# Antibody Fv design against an Actinomycetota transcriptional regulator

Target, a transcriptional regulator from Actinomycetota (residues unprefixed): MFDTDQYWVQAAPFRALVARFLDLTGLPWPLIARHAGVPPAVVHRLLYGRDGRAPGRIPSDCARRLLAVDETQLVRLARDRYR

Starting Fv (heavy chain H: and light chain L:, each numbered sequentially): VH: EVQLQQSGAELVRPGASVKLSCTASGFTFTKAYMHWVKQRPEQGLEWIGRINPKNGIARYAPKFQDKATITADTSSNTAYLQLSSLTSEDTAVYYCTRIEVSTGTEFDYWGQGTTLTVSS VL: DIQMTQTTSSLSASLGDRVTISCRASQDVEKLVNWYQQKPDGTVKLLIYYASALHSGVPSRFSGSGSGTDYSLTISNLEQEDIATYFCQQGVSFPPTFGGGTKVEIK

The predicted pose of the binder on its target:
């Protein structure tokens, strides 16, 4: 039984979502994590894994924050950074 | 397994142009940004620019905007750096390197470097 | 442009020594600092990314640390194959910029 205050969801869709943000913007992943309000360690594990193994799950709070990212705002951030 | 194989050394005269190549293997070429870096003994490493092979869009550091042209050919997995109006300041070793789209942060594999000598 | 400064251009150390190489940024680079090794033959390899994360396949004697403007690379037990020039690089701001390098030699 998962903790009702924080539970874990499948990581694969969120790995794909972060990969889409990276592909769309060309931003470095730590800036994606900061914009989404997700701890860098969580995004690091999604992208690089731990000991070569991708995580199966991530915290539900992090998943919600990633889903809340507005791609239009993220593209604007990328454009302004590379000006 | 990832390899970036660069073209051989070049000896050219001032005022000429040169086109250096970097052929990638061991990864999906369109899933990485291809970058070029210049190294002179006393100047260290300078970032020149990058290209996204998927869409052909290149970006440059301001000081190289009028010197360098970066292109890519996805059919041959090759990135190119063209340098125009060569001067002695262009004598350097040129590296190609990549940043995976999936991370966007680090130059994780480098070519062996190409030495360009501009001599009158 | 963000300036990355490695004030030590060259150092000599003995095999087995602990070696620390410093890098200072002209402004906060938010841990977006990478470290590279360039061997005498020109071969360049990534060692450390995001200030302290070890790149796959890099020996554990390499470590990185720092925050804000101050960063360092440490080799805990210097080996013959570690003779190289080490560069820091910031990725927080466009364009990416590199430190001037620190050459490590065995005395």
């Amino acid at each position: 039984m998962f903790d009702t205050d924080q539970y874990w969801v499948q990581a694969a869709p969120f790995r794909a979502l972060v990969a889409r943000f990276l592909d769309l913007t060309g931003l470095p992943w730590p800036l994606i994590a900061r914009h989404a309000g997700v701890p860098p360690a969580v995004v690091h594990r999604l992208l690089y894994g731990r000991d070569g193994r991708a995580p199966g799950r991530i915290p539900s709070d992090c998943a919600r924050r990633l889903l809340a990212v507005d791609e239009t705002q993220l593209v604007r951030l990328a454009r302004d950074r590379y000006r | 397994e990832v390899q970036l194989q660069q073209s051989g050394a070049e000896l050219v005269r001032p005022g000429a142009s040169v086109k250096l190549s970097c052929t990638a293997s061991g990864f999906t070429f369109t899933k990485a940004y291809m970058h070029w870096v210049k190294q002179r003994p006393e100047q260290g490493l300078e970032w020149i620019g990058r290209i996204n092979p998927k869409n052909g869009i290149a970006r440059y550091a301001p000081k190289f905007q009028d010197k360098a042209t970066i292109t890519a050919d996805t059919s041959s997995n090759t990135a190119y750096l063209q340098l125009s109006s060569l001067t002695s300041e262009d004598t350097a070793v040129y590296y190609c390197t990549r940043i995976e789209v999936s991370t966007g942060t680090e130059f994780d594999y480098w070519g062996q470097g190409t030495t360009l000598t501009v001599s009158s | 442009d963000i300036q990355m400064t490695q004030t030590t251009s060259s150092l000599s150390a003995s095999l087995g020594d602990r070696v620390t190489i410093s890098c200072r940024a002209s402004q906060d680079v938010e841990k977006l600092v990478n470290w590279y090794q360039q061997k005498p033959d020109g071969t360049v390899k990534l060692l450390i990314y995001y200030a302290s994360a070890l790149h796959s396949g890099v020996p554990s004697r390499f470590s990185g640390s720092g925050s804000g403007t101050d960063y360092s690379l440490t080799i805990s037990n210097l080996e013959q194959e570690d003779i190289a020039t080490y560069f820091c690089q910031q990725g927080v701001s466009f364009p990416p910029t590199f430190g001037g390098g620190t050459k490590v030699e065995i005395k």

All structures and binding effects here are predictions from modelled interfaces, not measurements.

## Round 1

Changing L:alanine 53 to asparagine and L:phenylalanine 94 to leucine likely favors complex formation. In CDR-L2, alanine only grazes His44, whereas the longer, polar asparagine packs against it and forms a hydrogen bond. In CDR-L3, leucine keeps the Tyr82 contact and adds Arg81. Either mutation could drive the gain, which comes despite reduced CDR-H3 contact with Tyr48. Both enter the baseline.

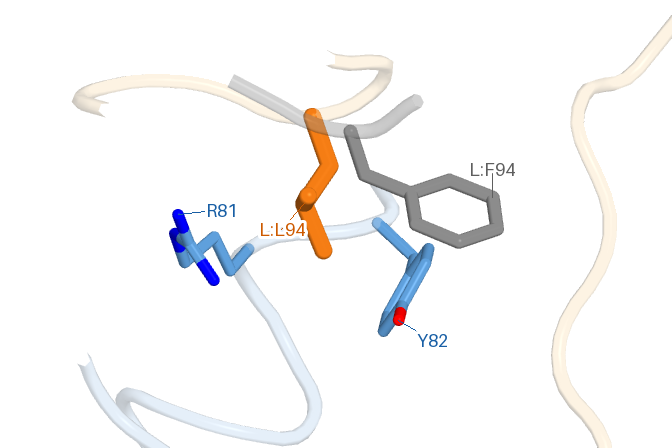
L:phenylalanine 94 to leucine, with the old side chain gray, the new one orange, and target Arg81 and Tyr82 blue. The close-ups each come from a single predicted structure, whose polar contacts are dashed; the description keeps to bonds found in a majority of the models.

## Round 2

With H:valine 101 to isoleucine and L:valine 92 to asparagine, predicted binding comes out weaker than for the baseline. Isoleucine in CDR-H3 rests on Asp23 as valine does. In CDR-L3, asparagine hydrogen-bonds to Arg81, but the backbone bonds from L:91 and L:92 to that residue disappear, possibly a poor exchange. Neither mutation is kept.

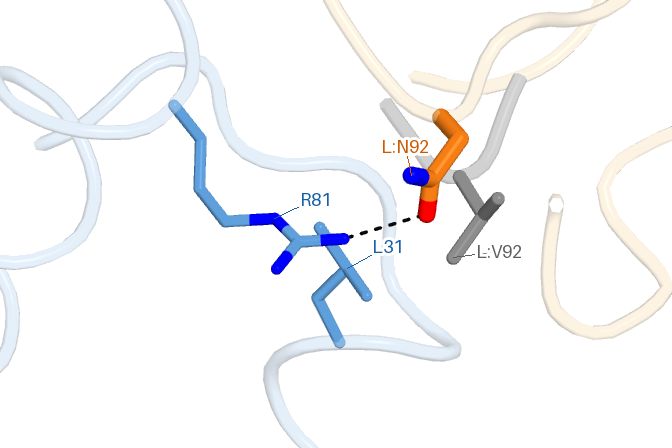
L:valine 92 to asparagine, beside target Leu31 and Arg81.

## Round 3

Under H:glycine 104 to valine and H:glutamate 106 to aspartate, both in CDR-H3, modelled binding is severely impaired. In the baseline, which stands, glycine skims Leu27 and Pro28, and glutamate hydrogen-bonds to Tyr48. The variant cannot be placed reliably, so an awkward branched valine and aspartate's shorter reach are only possible causes.

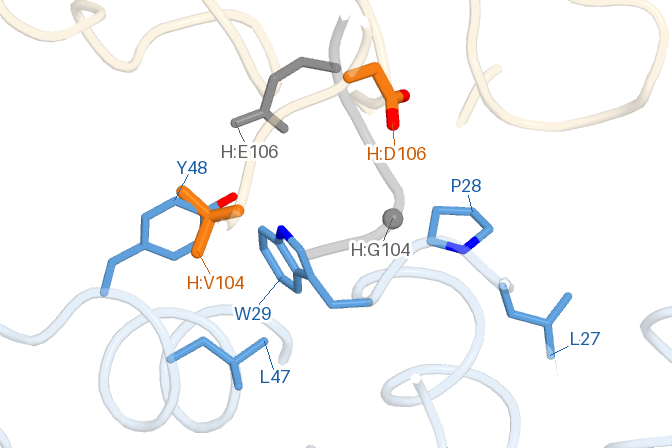
H:glycine 104 to valine and H:glutamate 106 to aspartate, overlaid on the earlier pose near target Leu27, Pro28 and Tyr48.

## Round 4

L:leucine 32 to glutamine versus the baseline: a large predicted advantage to the baseline, which stays. This CDR-L1 leucine lies against Pro28, Pro30 and Leu31. Glutamine yields no dependable binding geometry, suggesting that this nonpolar patch needs leucine's shape and hydrophobicity.

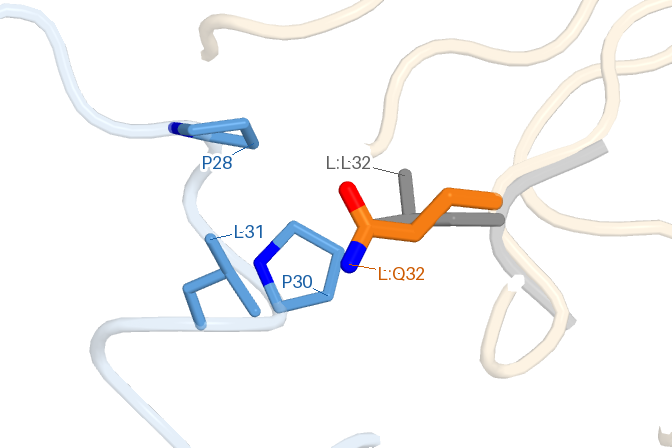
L:leucine 32 to glutamine, with target Pro28, Pro30 and Leu31.

## Round 5

The mutations are H:tyrosine 33 to leucine and H:threonine 105 to proline. The expected outcome is a steep decline in binding, and both are dropped. The CDR-H1 tyrosine contacts Gly26, while the CDR-H3 threonine lies along Pro28, Trp29 and Pro30. Proline might distort the loop, or the lost ring might matter; the modelled complex is too uncertain to tell.

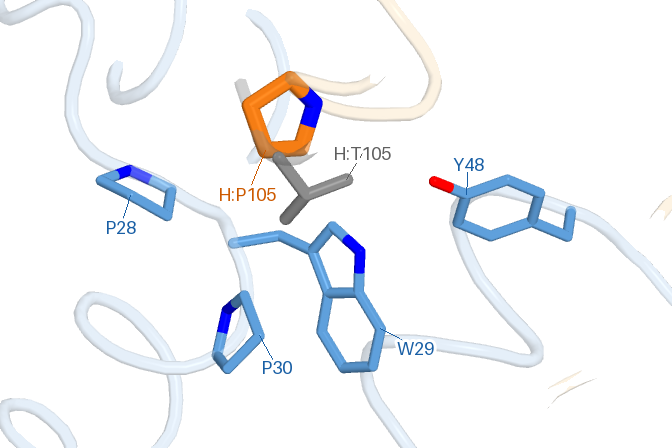
H:threonine 105 to proline, near target Pro28, Trp29, Pro30 and Tyr48.

## Round 6

The variant changing L:leucine 94 to asparagine is predicted to associate about as readily as the baseline. Asparagine retains the packing with Arg81 and Tyr82 and adds a hydrogen bond to Tyr82, which may merely repay the cost of stripping water from the amide. Leucine stays.

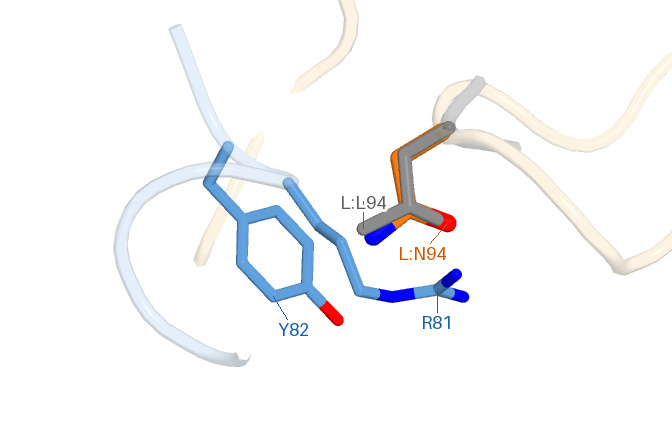
L:leucine 94 to asparagine, beside target Arg81 and Tyr82.

## Round 7

Changing H:arginine 59 to lysine and L:leucine 32 to phenylalanine likely disfavors complex formation strongly. The CDR-H2 arginine leans on Tyr82 in the baseline, and the variant finds no convincing pose. Phenylalanine is hydrophobic but may be too bulky for leucine's proline-rich patch, although lysine could also contribute. Neither is kept.

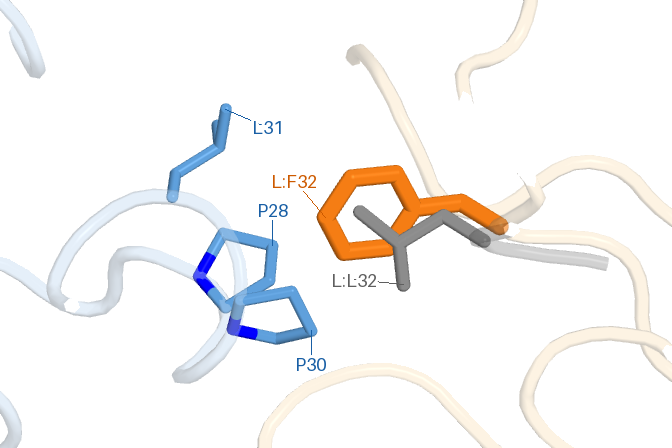
L:leucine 32 to phenylalanine, with target Pro28, Pro30 and Leu31.

## Round 8

With H:arginine 59 to tyrosine and L:glycine 91 to serine, computed binding comes out far weaker. Tyrosine hardly reaches Tyr82, and serine in CDR-L3 loses glycine's backbone hydrogen bond to Arg81. Packing also lapses between H:Thr105 and Pro30 and between L:Glu30 and Arg34. These uncompensated losses plausibly explain the drop, and the baseline holds.

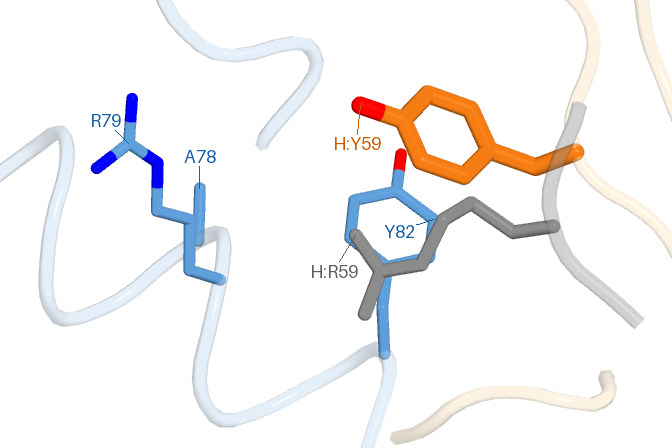
H:arginine 59 to tyrosine, near target Ala78, Arg79 and Tyr82.

## Round 9

Under L:glycine 91 to tyrosine and L:serine 93 to tyrosine, predicted binding is improved. L:Tyr91 packs against Pro28, and its backbone bonds to Tyr82 instead of Arg81. L:Tyr93 lies against Arg81, which serine only brushes. L:Glu30 gains a salt bridge to Arg81 and a backbone bond to Arg34, and H:Thr105 bonds to Tyr48.

Together, these gains apparently outweigh the contacts lost from H:Arg59 to Tyr82 and from L:Val92 and L:Leu94 to Arg81. Both CDR-L3 tyrosines join the baseline.

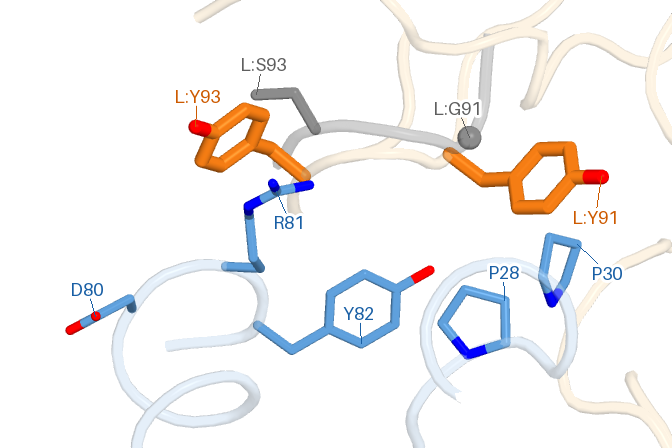
L:glycine 91 to tyrosine and L:serine 93 to tyrosine, with target Pro28, Arg81 and Tyr82.

## Round 10

H:threonine 103 to valine plus L:leucine 32 to arginine versus the baseline: the prediction heavily favors keeping the baseline. The CDR-H3 threonine bonds backbone to backbone with Trp29 and contacts Tyr48. The variant has no trustworthy pose. Valine roughly preserves threonine's shape, so a charge on leucine's nonpolar patch is the likelier, though unproven, cause.

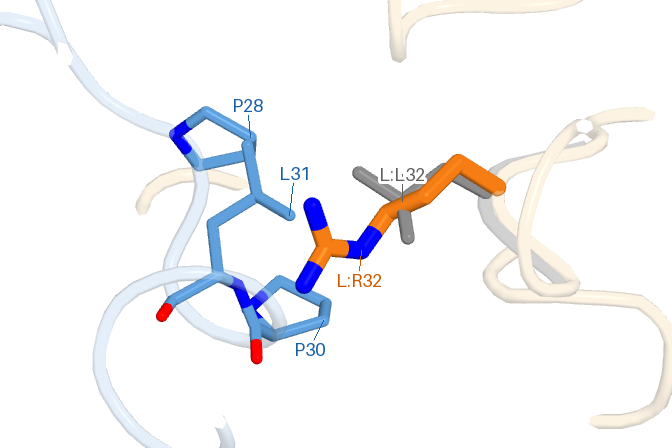
L:leucine 32 to arginine, overlaid on the earlier pose beside target Pro28, Pro30 and Leu31.

## Round 11

The mutation is H:valine 101 to isoleucine, now alone. The computed outcome is essentially no change in binding, so valine stays. Both side chains rest on Asp23. The salt bridge from H:Lys54 to Asp23 disappears without evident cost.

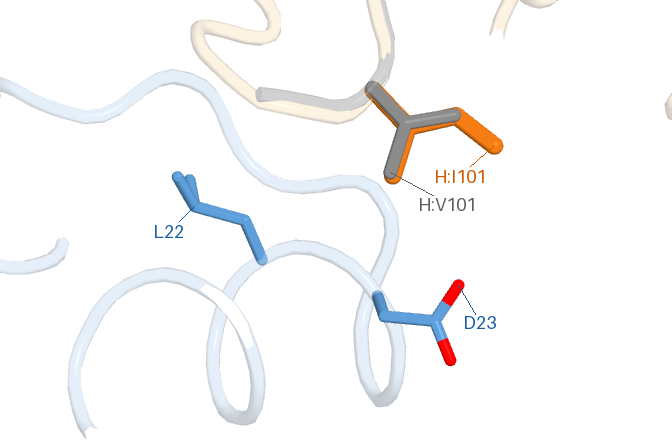
H:valine 101 to isoleucine, beside target Leu22 and Asp23.

## Round 12

The variant with L:leucine 32 to threonine and L:tyrosine 93 to arginine is expected to associate far less readily and is discarded. The smaller threonine keeps only Pro30 of leucine's partners, while arginine replaces packing on Arg81 with probable repulsion from Arg34 and Arg81.

The pose shifts. H:Tyr33 and H:Arg50 gain hydrogen bonds to the target backbone, but H:Thr103 loses its Trp29 bond, and L:Glu30 its Arg81 salt bridge and backbone bond to Arg34.

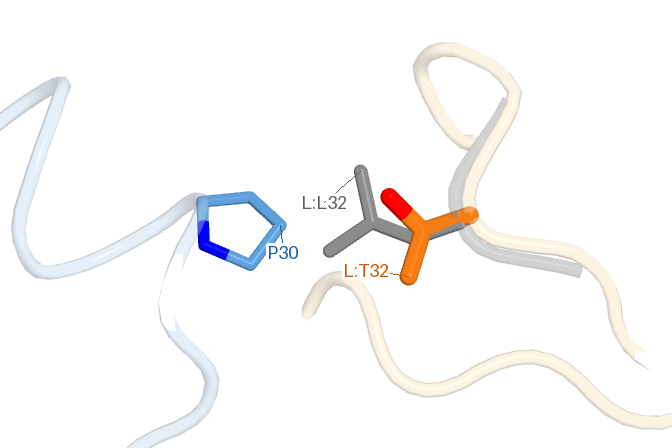
L:leucine 32 to threonine near target Pro30, with the old binder overlaid on the new pose.

## Round 13

Changing H:serine 102 to asparagine likely leaves complex formation unaffected. Either residue at this CDR-H3 position makes only glancing contact with Leu22 and Leu47, so little seems to be at stake. Serine remains.

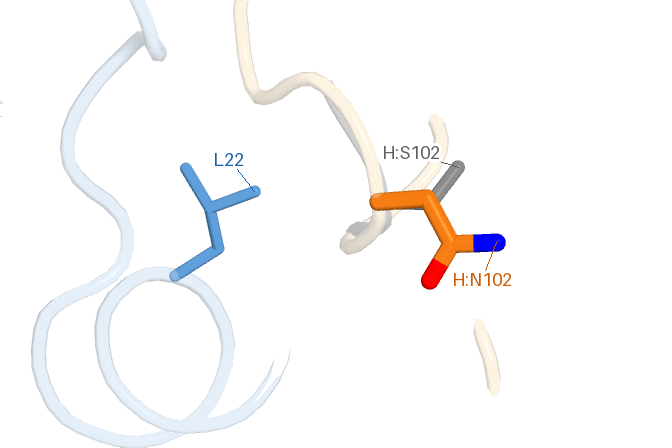
H:serine 102 to asparagine, near target Leu22.

## Round 14

With H:glycine 104 to asparagine, predicted binding comes out stronger than for the baseline. Where glycine scarcely meets the target, asparagine hydrogen-bonds to the backbone of Leu22 and Leu27 and packs against both and Gly26. Its amide appears to suit these backbone groups, which the valine side chain of round 3 cannot bond with. The mutation is carried forward.

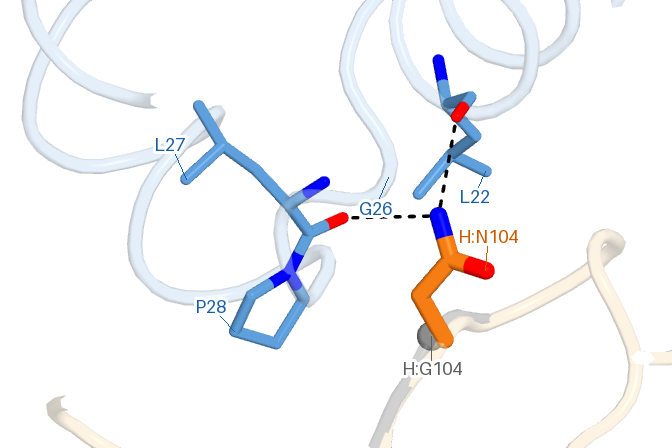
H:glycine 104 to asparagine, with target Leu22, Gly26, Leu27 and Pro28.

## Round 15

Under H:valine 101 to isoleucine and L:valine 92 to aspartate, modelled binding is impaired, and the baseline stands. Isoleucine still contacts Asp23. Unlike the loosely engaged L:Val92, aspartate bonds to Arg81 through its backbone. However, L:Tyr91's backbone bond switches from Tyr82 to Arg81, L:Glu30 loses its Arg81 salt bridge, and H:Arg59 its bond to Arg83's backbone. Isoleucine's earlier neutrality points toward aspartate as the cause.

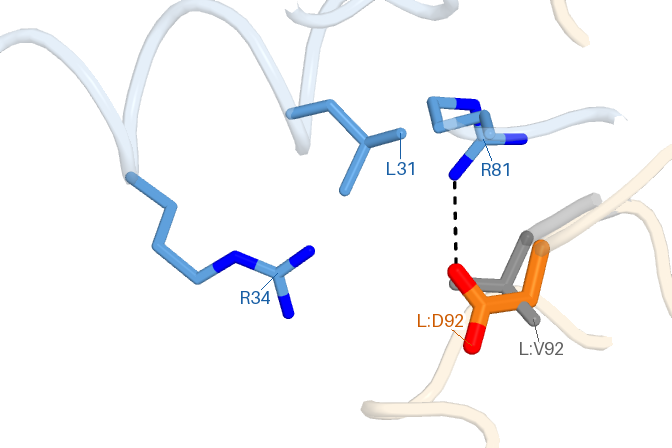
L:valine 92 to aspartate, near target Leu31, Arg34 and Arg81.

## Round 16

H:alanine 58 to threonine plus L:valine 92 to aspartate versus the baseline: predicted advantage to the baseline. Neither residue at H:58, in CDR-H2, contacts the target consistently. Aspartate now adds a salt bridge to Arg34, yet the losses of round 15 recur, suggesting that it disrupts more than it contributes. Neither mutation is kept.

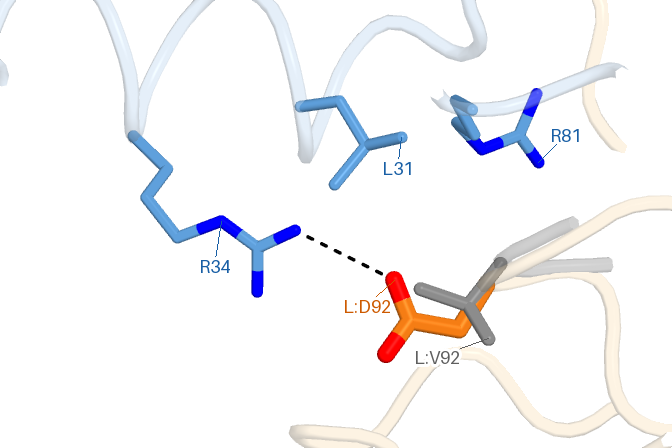
L:valine 92 to aspartate, with target Leu31, Arg34 and Arg81.

## The resulting design and the target's preferences

The best design is the round 14 baseline, predicted to bind far better than the start. It carries L:Asn53, L:Tyr91, L:Tyr93, L:Leu94 and H:Asn104.

Final sequence: VH: EVQLQQSGAELVRPGASVKLSCTASGFTFTKAYMHWVKQRPEQGLEWIGRINPKNGIARYAPKFQDKATITADTSSNTAYLQLSSLTSEDTAVYYCTRIEVSTNTEFDYWGQGTTLTVSS VL: DIQMTQTTSSLSASLGDRVTISCRASQDVEKLVNWYQQKPDGTVKLLIYYASNLHSGVPSRFSGSGSGTDYSLTISNLEQEDIATYFCQQYVYLPPTFGGGTKVEIK

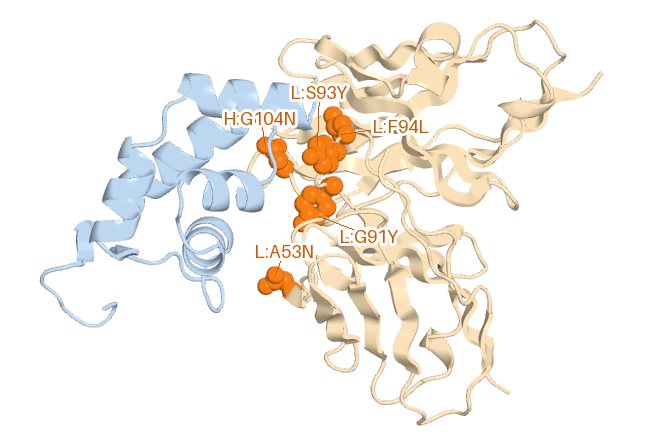
The whole final complex, with the target pale blue, the binder pale orange and the mutated side chains as orange spheres.

The predictions favor close packing over the target's Pro28 to Leu31 stretch, supplied by L:Leu32, L:Tyr50, L:Tyr91 and H:Thr105. Nearby, they favor hydrogen bonds to the target backbone, from H:Thr103's main chain and especially H:Asn104's amide, the only gain traced to a single mutation.

Around this core, L:Tyr49 and L:Asn53 offer hydrogen bonds to His44, as H:Thr105 and H:Glu106 do to Tyr48. Acidic L:Glu30 pairs with Arg34 and Arg81, while L:Tyr93, L:Leu94 and H:Arg59 hold the tail from Arg81 to Arg83. Isoleucine at H:101 and asparagine at H:102 or L:94 are tolerated without benefit.

The predictions argue against replacing L:Leu32, since every variant doing so fares far worse, although only glutamine is tested alone. On the weaker evidence of paired mutations, they also disfavor proline at H:105, replacing H:Arg59, positive charge at L:93, and asparagine or aspartate at L:92, where new polar contacts come at the expense of existing ones.